# Editing a nanobody against CutA

The target is the divalent-cation tolerance protein CutA from Desulfobulbus sp.: MNDKSDCIEVTTTVETQKEADTLARLILEERLAACVQIIFCTSHYHWQEKIEHAAECKLVIKTISSLFPQLERFILKNHPYQVPEILAVAVVNCNEAYYAWLKAEVKGYEGQ

The starting binder is a 113-residue nanobody: QVQLVESGGGLVQPGRSLRLSCAASGYSIKRYNAAWYRQAPGKQRELVASIDIRGSTEYADSVKGRFTISRDNGKNTVYLQMNSLKPEDTAVYYCNVGNGWYWGQGTQVTVSS

Predicted structure:
């Protein structure tokens, strides 16, 4: 097993369940990810000299690092927020069967 | 659930003013861009004015100097102040929030003697 893989988790947040479901479906239809998990959260953040909070939906996107530039552009184009978060976290280890499945489901060929 | 409702349209004489409102419910608009579009019969929908989350605005040339877009995040509402109305401004006006994600049903503005 390699000490390092090209597997990444990318996160972005939206306000509503419907937004999250729609964006997740769009990402998967483009084969930019193998899986998108949706997690409910409460965000506390700075806004116009105040600290505010809101209920949000966090998308946790399972993909490979080579696809991040395309995924980022796609999220920016299809996101309801003017300034969305788009963060990538490197996966240190990814079990072999899951990694093989993930690579098979995403676009990864030069002749795409 | 999530809704945008426009109001404030009507029939007015040329040179008069109207103020359109677009009230959002079911979500907060503070992190979304907002815009007003209009569509006259037989024509394509066109951008009239837009406002970003910082309050920076843009206007179509045909309305610049006469129309003012604004937002009140506390009231969850976007406005279009329309001054010096002309017959050419006659259209259904649509509110858009979230880069095309949300649209209202439209409000009719008719400028006619």
């Amino acid at each position: 097993m390699n000490d390092k893989s090209d597997c990444i988790e990318v996160t972005t947040t939206v306000e509503t369940q419907k937004e999250a479901d729609t964006l997740a479906r769009l990402i998967l239809e483009e084969r930019l990810a193998a899986c998108v998990q949706i997690i409910f959260c409460t965000s506390h953040y700075h806004w116009q000299e105040k600290i505010e909070h809101a209920a949000e939906c966090k998308l946790v996107i399972k993909t490979i690092s080579s696809l991040f530039p395309q995924l980022e552009r796609f999220i920016l184009k299809n996101h309801p927020y003017q300034v969305p978060e788009i963060l990538a976290v490197a996966v240190v280890n990814c079990n072999e069967a899951y990694y093989a499945w993930l690579k098979a489901e995403v676009k990864g060929y030069e002749g795409q | 659930q999530v809704q945008l409702v426009e109001s404030g349209g009507g029939l007015v004489q040329p040179g008069r003013s109207l103020r359109l409102s677009c009230a959002a419910s079911g979500y907060s608009i503070k992190r979304y861009n907002a815009a007003w579009y209009r569509q006259a019969p037989g024509k394509q929908r066109e951008l009239v004015a837009s406002i970003d989350i910082r309050g920076s605005t843009e206007y179509a040339d045909s309305v610049k100097g006469r129309f003012t877009i604004s937002r009140d995040n506390g009231k969850n509402t976007v406005y279009l102040q329309m001054n010096s109305l002309k017959p050419e401004d006659t259209a259904v006006y649509y509110c858009n929030v979230g880069n095309g994600w949300y649209w209202g049903q439209g409000t009719q503005v008719t400028v006619s003697s």

Residues are numbered sequentially along each chain, with no antibody numbering scheme. The binder's CDR1 loop faces target E15, E19, Y45, W47, E52, E56 and P80 to Q82. CDR2 meets target W47 and Q82, while CDR3 lies against E19, T22 and N78 to P80.

However plausible they look, all structures and binding effects here are computed, not measured. Each round edits the parent sequence, meaning the best design so far.

Round 1. Y27K+I53H comes with a predicted loss in complex formation. In the parent sequence, binder Y27 grazes target E15 and T16, while I53 packs against target W47 and Q82 and makes a backbone hydrogen bond to Q82. The variant has no reliable pose, so neither edit can be singled out.

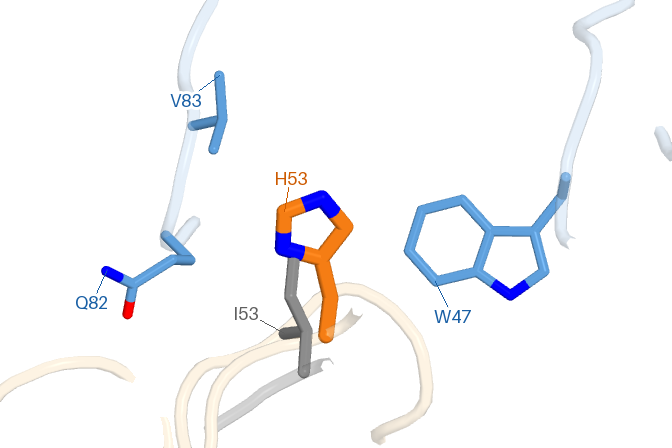
I53H beside target W47, Q82 and V83, with the old side chain gray, the new one orange and target residues blue. These views use one predicted model apiece and draw its polar contacts as dashes; the description keeps to bonds found in a majority of the models.

Round 2. Predicted affinity following S28H turns out higher. The CDR1 serine offers only a backbone hydrogen bond to target E15. Histidine keeps it and adds a second hydrogen bond and packing, which apparently outweigh the loss of binder Y32's bond to that glutamate. H28 joins the parent sequence.

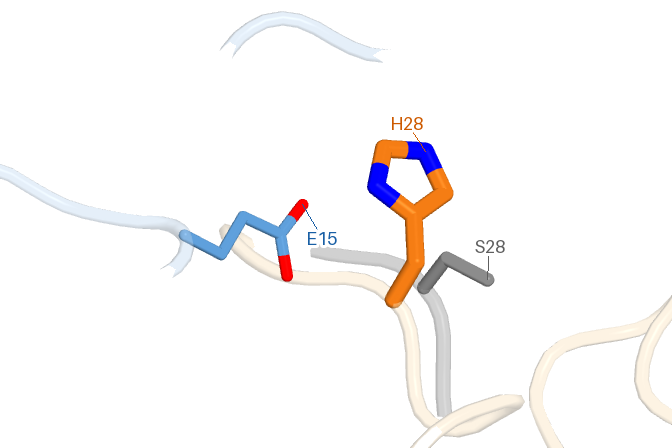
S28H beside target E15.

Round 3. Per the model, W101T probably impairs recognition of the target. The CDR3 tryptophan covers target E19, T22, N78, H79 and P80 and hydrogen-bonds to the N78 backbone. Threonine reaches only P80, suggesting that this patch needs a broad side chain.

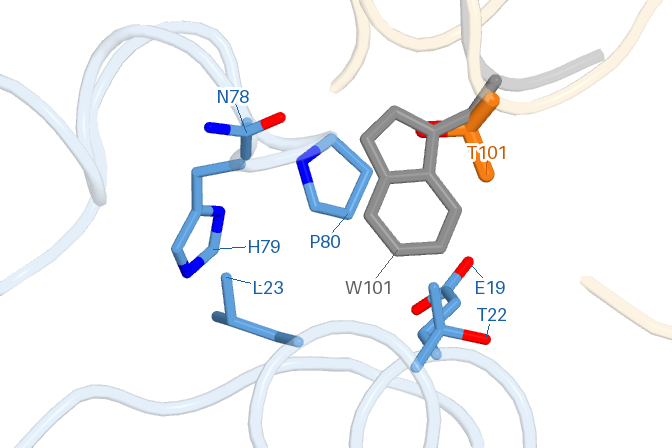
W101T among target E19, T22, N78, H79 and P80.

Round 4. For Y102I, the predicted consequence is a loss in binding. The CDR3 tyrosine packs on target E19 and hydrogen-bonds to it, whereas isoleucine, lacking a hydroxyl, only brushes it. Elsewhere, binder W101 gains contact with target L23, and binder K30 loses its packing on target W47.

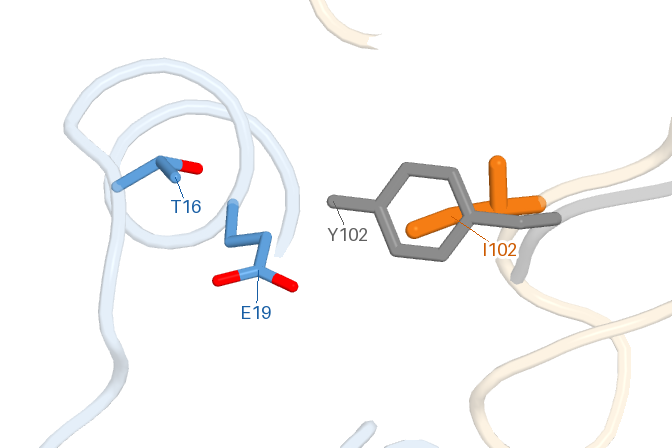
Y102I near target T16 and E19.

Round 5. Modelled affinity after H28T+N33L comes out lower. Threonine retains just the backbone bond to target E15, and leucine loosens the packing that binder N33 had on target Q82. Either could be responsible, and new packing by binder R31 and I53 evidently does not compensate.

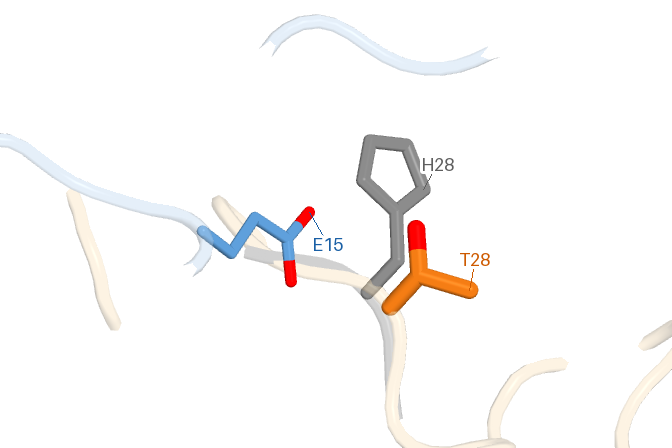
H28T beside target E15.

Round 6. The model suggests that R31V severely impairs recognition. Valine preserves this CDR1 position's packing on target W47 and Y81 and its backbone bond with Q82, but cannot form arginine's salt bridge to target E56. That charge pair therefore looks important.

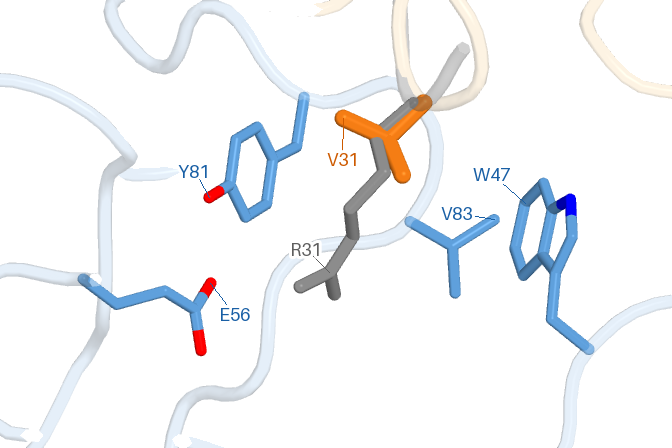
R31V among target W47, E56, Y81 and V83.

Round 7. G26Y+K30Y brings a computed loss in complex formation. Binder position 26 hardly meets target T16 before or after. Y30 keeps lysine's hydrogen bond to target Y45 and packs on Y45 and W47, but gives up the salt bridge to target E52. Binder R31 also shifts its packing from W47 to Y45, so the cause is unresolved.

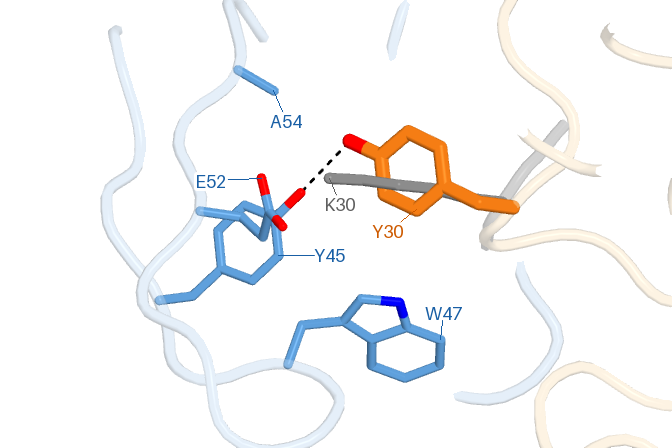
K30Y near target Y45, W47 and E52.

Round 8. With K30N+W101F, predicted affinity is lower. The short asparagine loses the bonds to target Y45 and E52 and only skims Y45 and W47. Phenylalanine still covers target E19, T22 and P80, but misses N78 and H79 and has no ring NH to donate to the N78 backbone. Both edits may contribute.

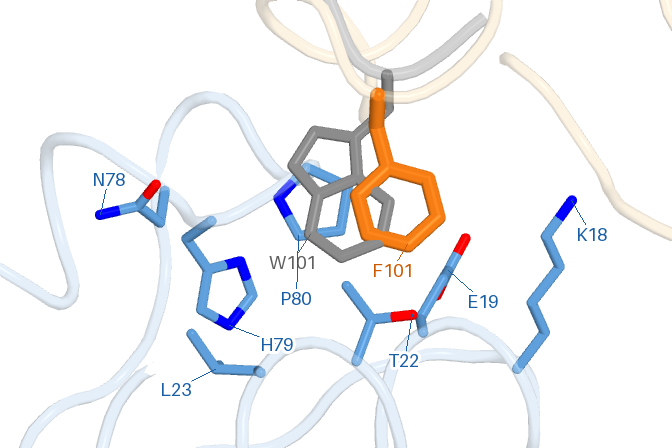
W101F among target E19, T22, N78, H79 and P80.

Round 9. Per the model, R54G probably leaves recognition intact. Neither arginine nor glycine makes a lasting target contact from this CDR2 position, which fits the lack of effect. The parent sequence keeps R54.

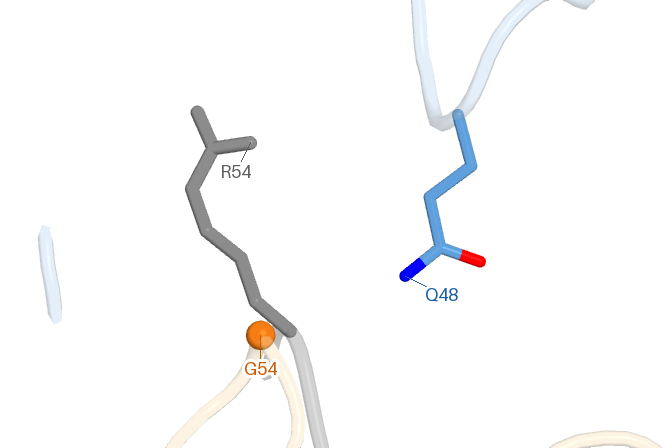
R54G near target Q48.

Round 10. The predicted result of Y102P is a large loss in binding. Tyrosine's hold on target E19 gives way to a variant that the model cannot place with confidence. Proline restricts the backbone and may distort CDR3, though there are no contacts to confirm this.

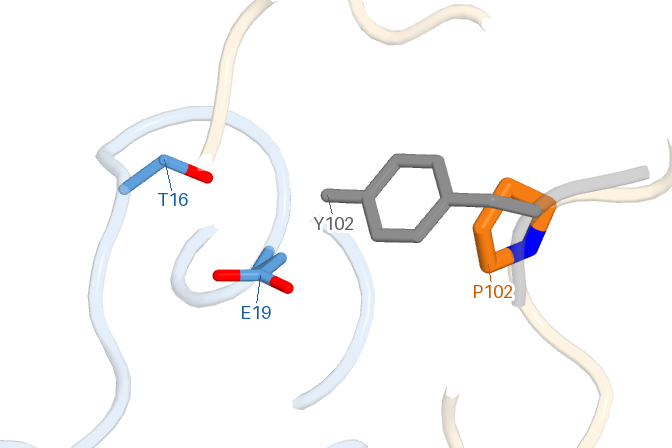
Y102P near target T16 and E19.

Round 11. Computed affinity following Y27F+R31Y turns out lower. Binder F27, like the tyrosine before it, stays at the fringe of target E15 and T16. Y31 adds packing on target E15 and Y45 and a hydrogen bond to Y45, but loses the E56 salt bridge. As in round 6, that charge pair may be what is missing, although the two edits are not separated.

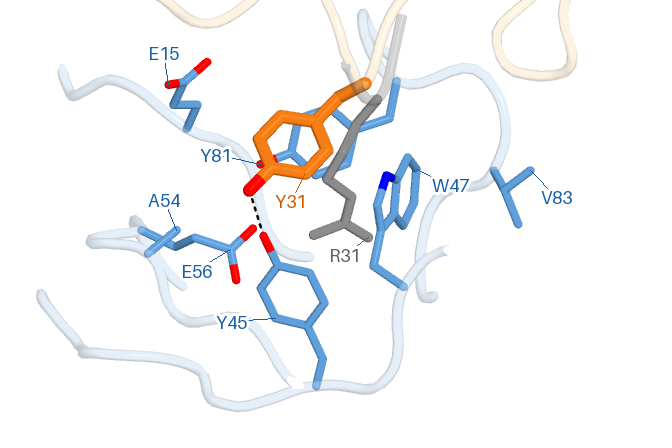
R31Y among target E15, Y45, W47, E56 and Y81.

Round 12. In the model, W101E greatly impairs recognition. Of tryptophan's contacts, only packing on target E19 and P80 remains, and binder H28 stops packing on target E15. Glutamate also puts a negative charge beside E19, which may explain why it fares worse than threonine.

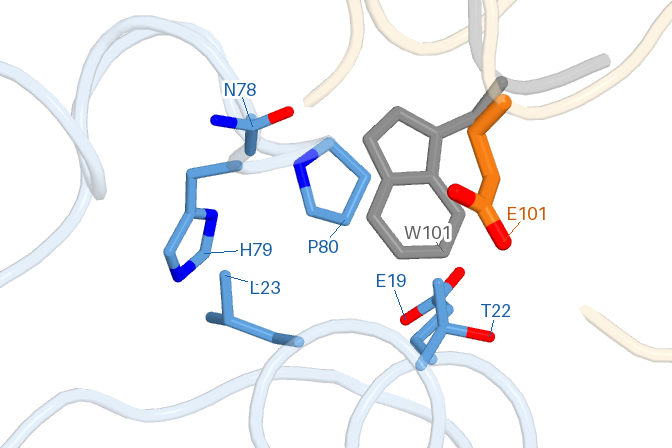
W101E among target E19, T22, N78, H79 and P80.

Round 13. N99Q makes no real difference to predicted complex formation. The CDR3 asparagine hydrogen-bonds to the backbone of target H79, and the longer glutamine reaches the Y81 backbone as well. Either amide seems adequate, and N99 stays.

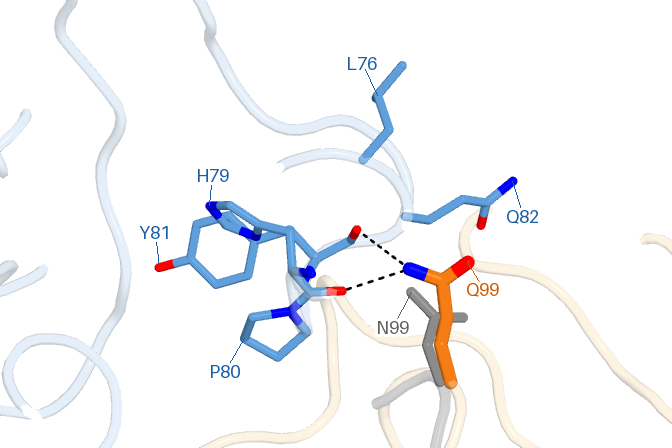
N99Q beside target H79, P80 and Y81.

Round 14. Predicted affinity after Y27V is higher. Tyrosine only grazes target E15 and T16, but valine packs on E15, and binder Y32 recovers its hydrogen bond to that glutamate. The compact side chain may let CDR1 settle more snugly. V27 is carried forward.

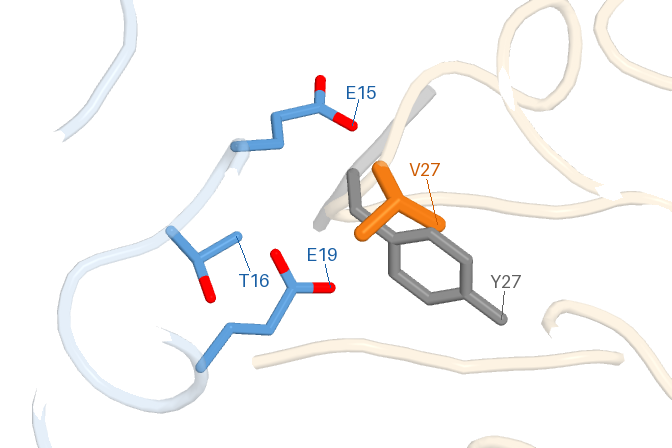
Y27V near target E15, T16 and E19.

Round 15. According to the model, I53K probably weakens recognition sharply. Lysine keeps the backbone bond to target Q82 but loses isoleucine's packing on it. A branched, nonpolar side chain seems to suit this CDR2 position better than a flexible, charged one, though the contact change is small for so large a drop.

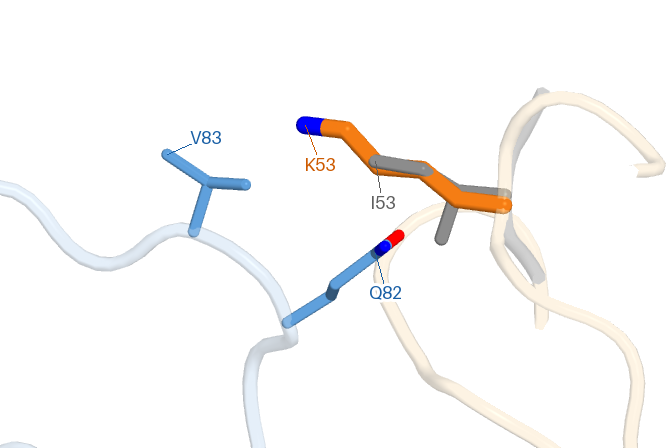
I53K beside target Q82 and V83.

Round 16. For D52Q, the computed effect on binding is negligible. Binder D52 packs on target Q82 and, in the current parent sequence, hydrogen-bonds to it. Glutamine keeps only the packing, so that bond appears dispensable. D52 is retained.

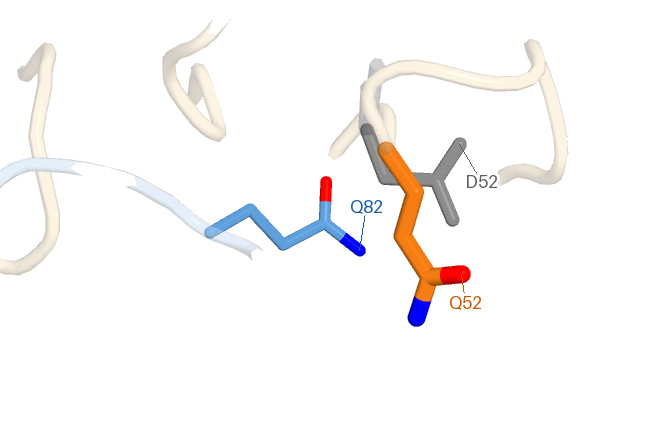
D52Q beside target Q82.

Round 17. Modelled affinity following Y102A turns out lower. Alanine is too short to replace tyrosine's hydrogen bond and packing on target E19, and makes no steady target contact. Together with the isoleucine and proline variants, this suggests that tyrosine's reach and hydroxyl are useful.

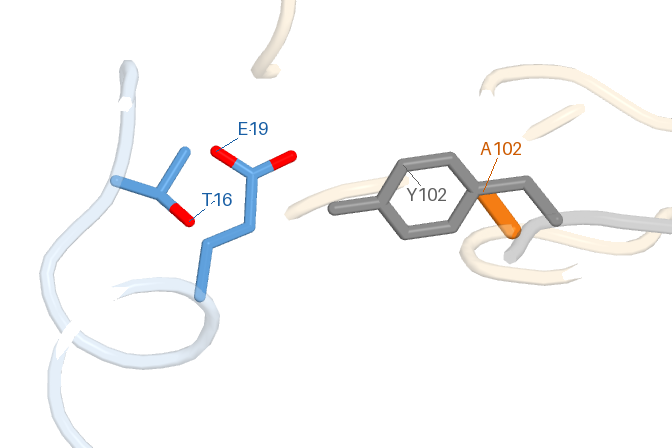
Y102A near target T16 and E19.

Round 18. Per the model, K30R+Y32R probably enhances recognition. Binder R32 replaces tyrosine's hydrogen bonds to target E15 and E19 with salt bridges, while still packing on P80 and Y81. Binder R30 packs on target W47 but gives up lysine's bonds to Y45 and E52. Charge matching at position 32 is a plausible explanation, but neither edit is tested alone. Both are kept.

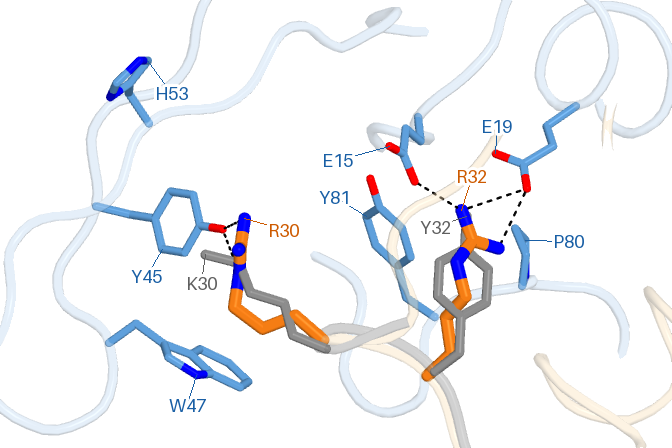
Y32R and K30R among target E15, E19, Y45, W47, P80 and Y81.

The best design carries Y27V+S28H+K30R+Y32R and is predicted to bind far better than the start, with a confidently modelled interface: QVQLVESGGGLVQPGRSLRLSCAASGVHIRRRNAAWYRQAPGKQRELVASIDIRGSTEYADSVKGRFTISRDNGKNTVYLQMNSLKPEDTAVYYCNVGNGWYWGQGTQVTVSS

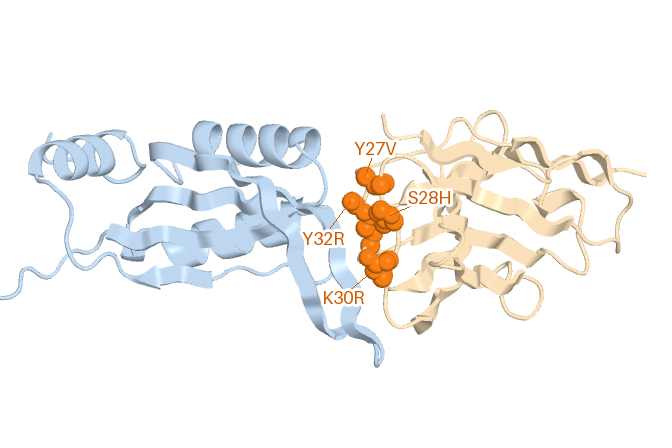
The whole final complex, with the target pale blue, the binder pale orange and side chains that differ from the start as orange spheres.

So what does this target want? The predictions favor a CDR1 that complements its glutamates: arginine at binder position 31 for target E56, and compact V27 with hydrogen-bonding H28 against target E15. They also favor arginines at binder positions 30 and 32, as a pair, with R32 bridging target E15 and E19. The salt bridge to target E52 is evidently not essential.

Beyond CDR1, they favor nonpolar isoleucine at binder position 53 against target W47 and Q82, a broad tryptophan at 101 over T22 and N78 to P80, and tyrosine at 102 for E19. Binder positions 52, 54 and 99 each tolerate the one substitution tried. The predictions argue against shrinking binder 101 or 102, and most strongly against valine at 31, lysine at 53, glutamate at 101 and proline at 102.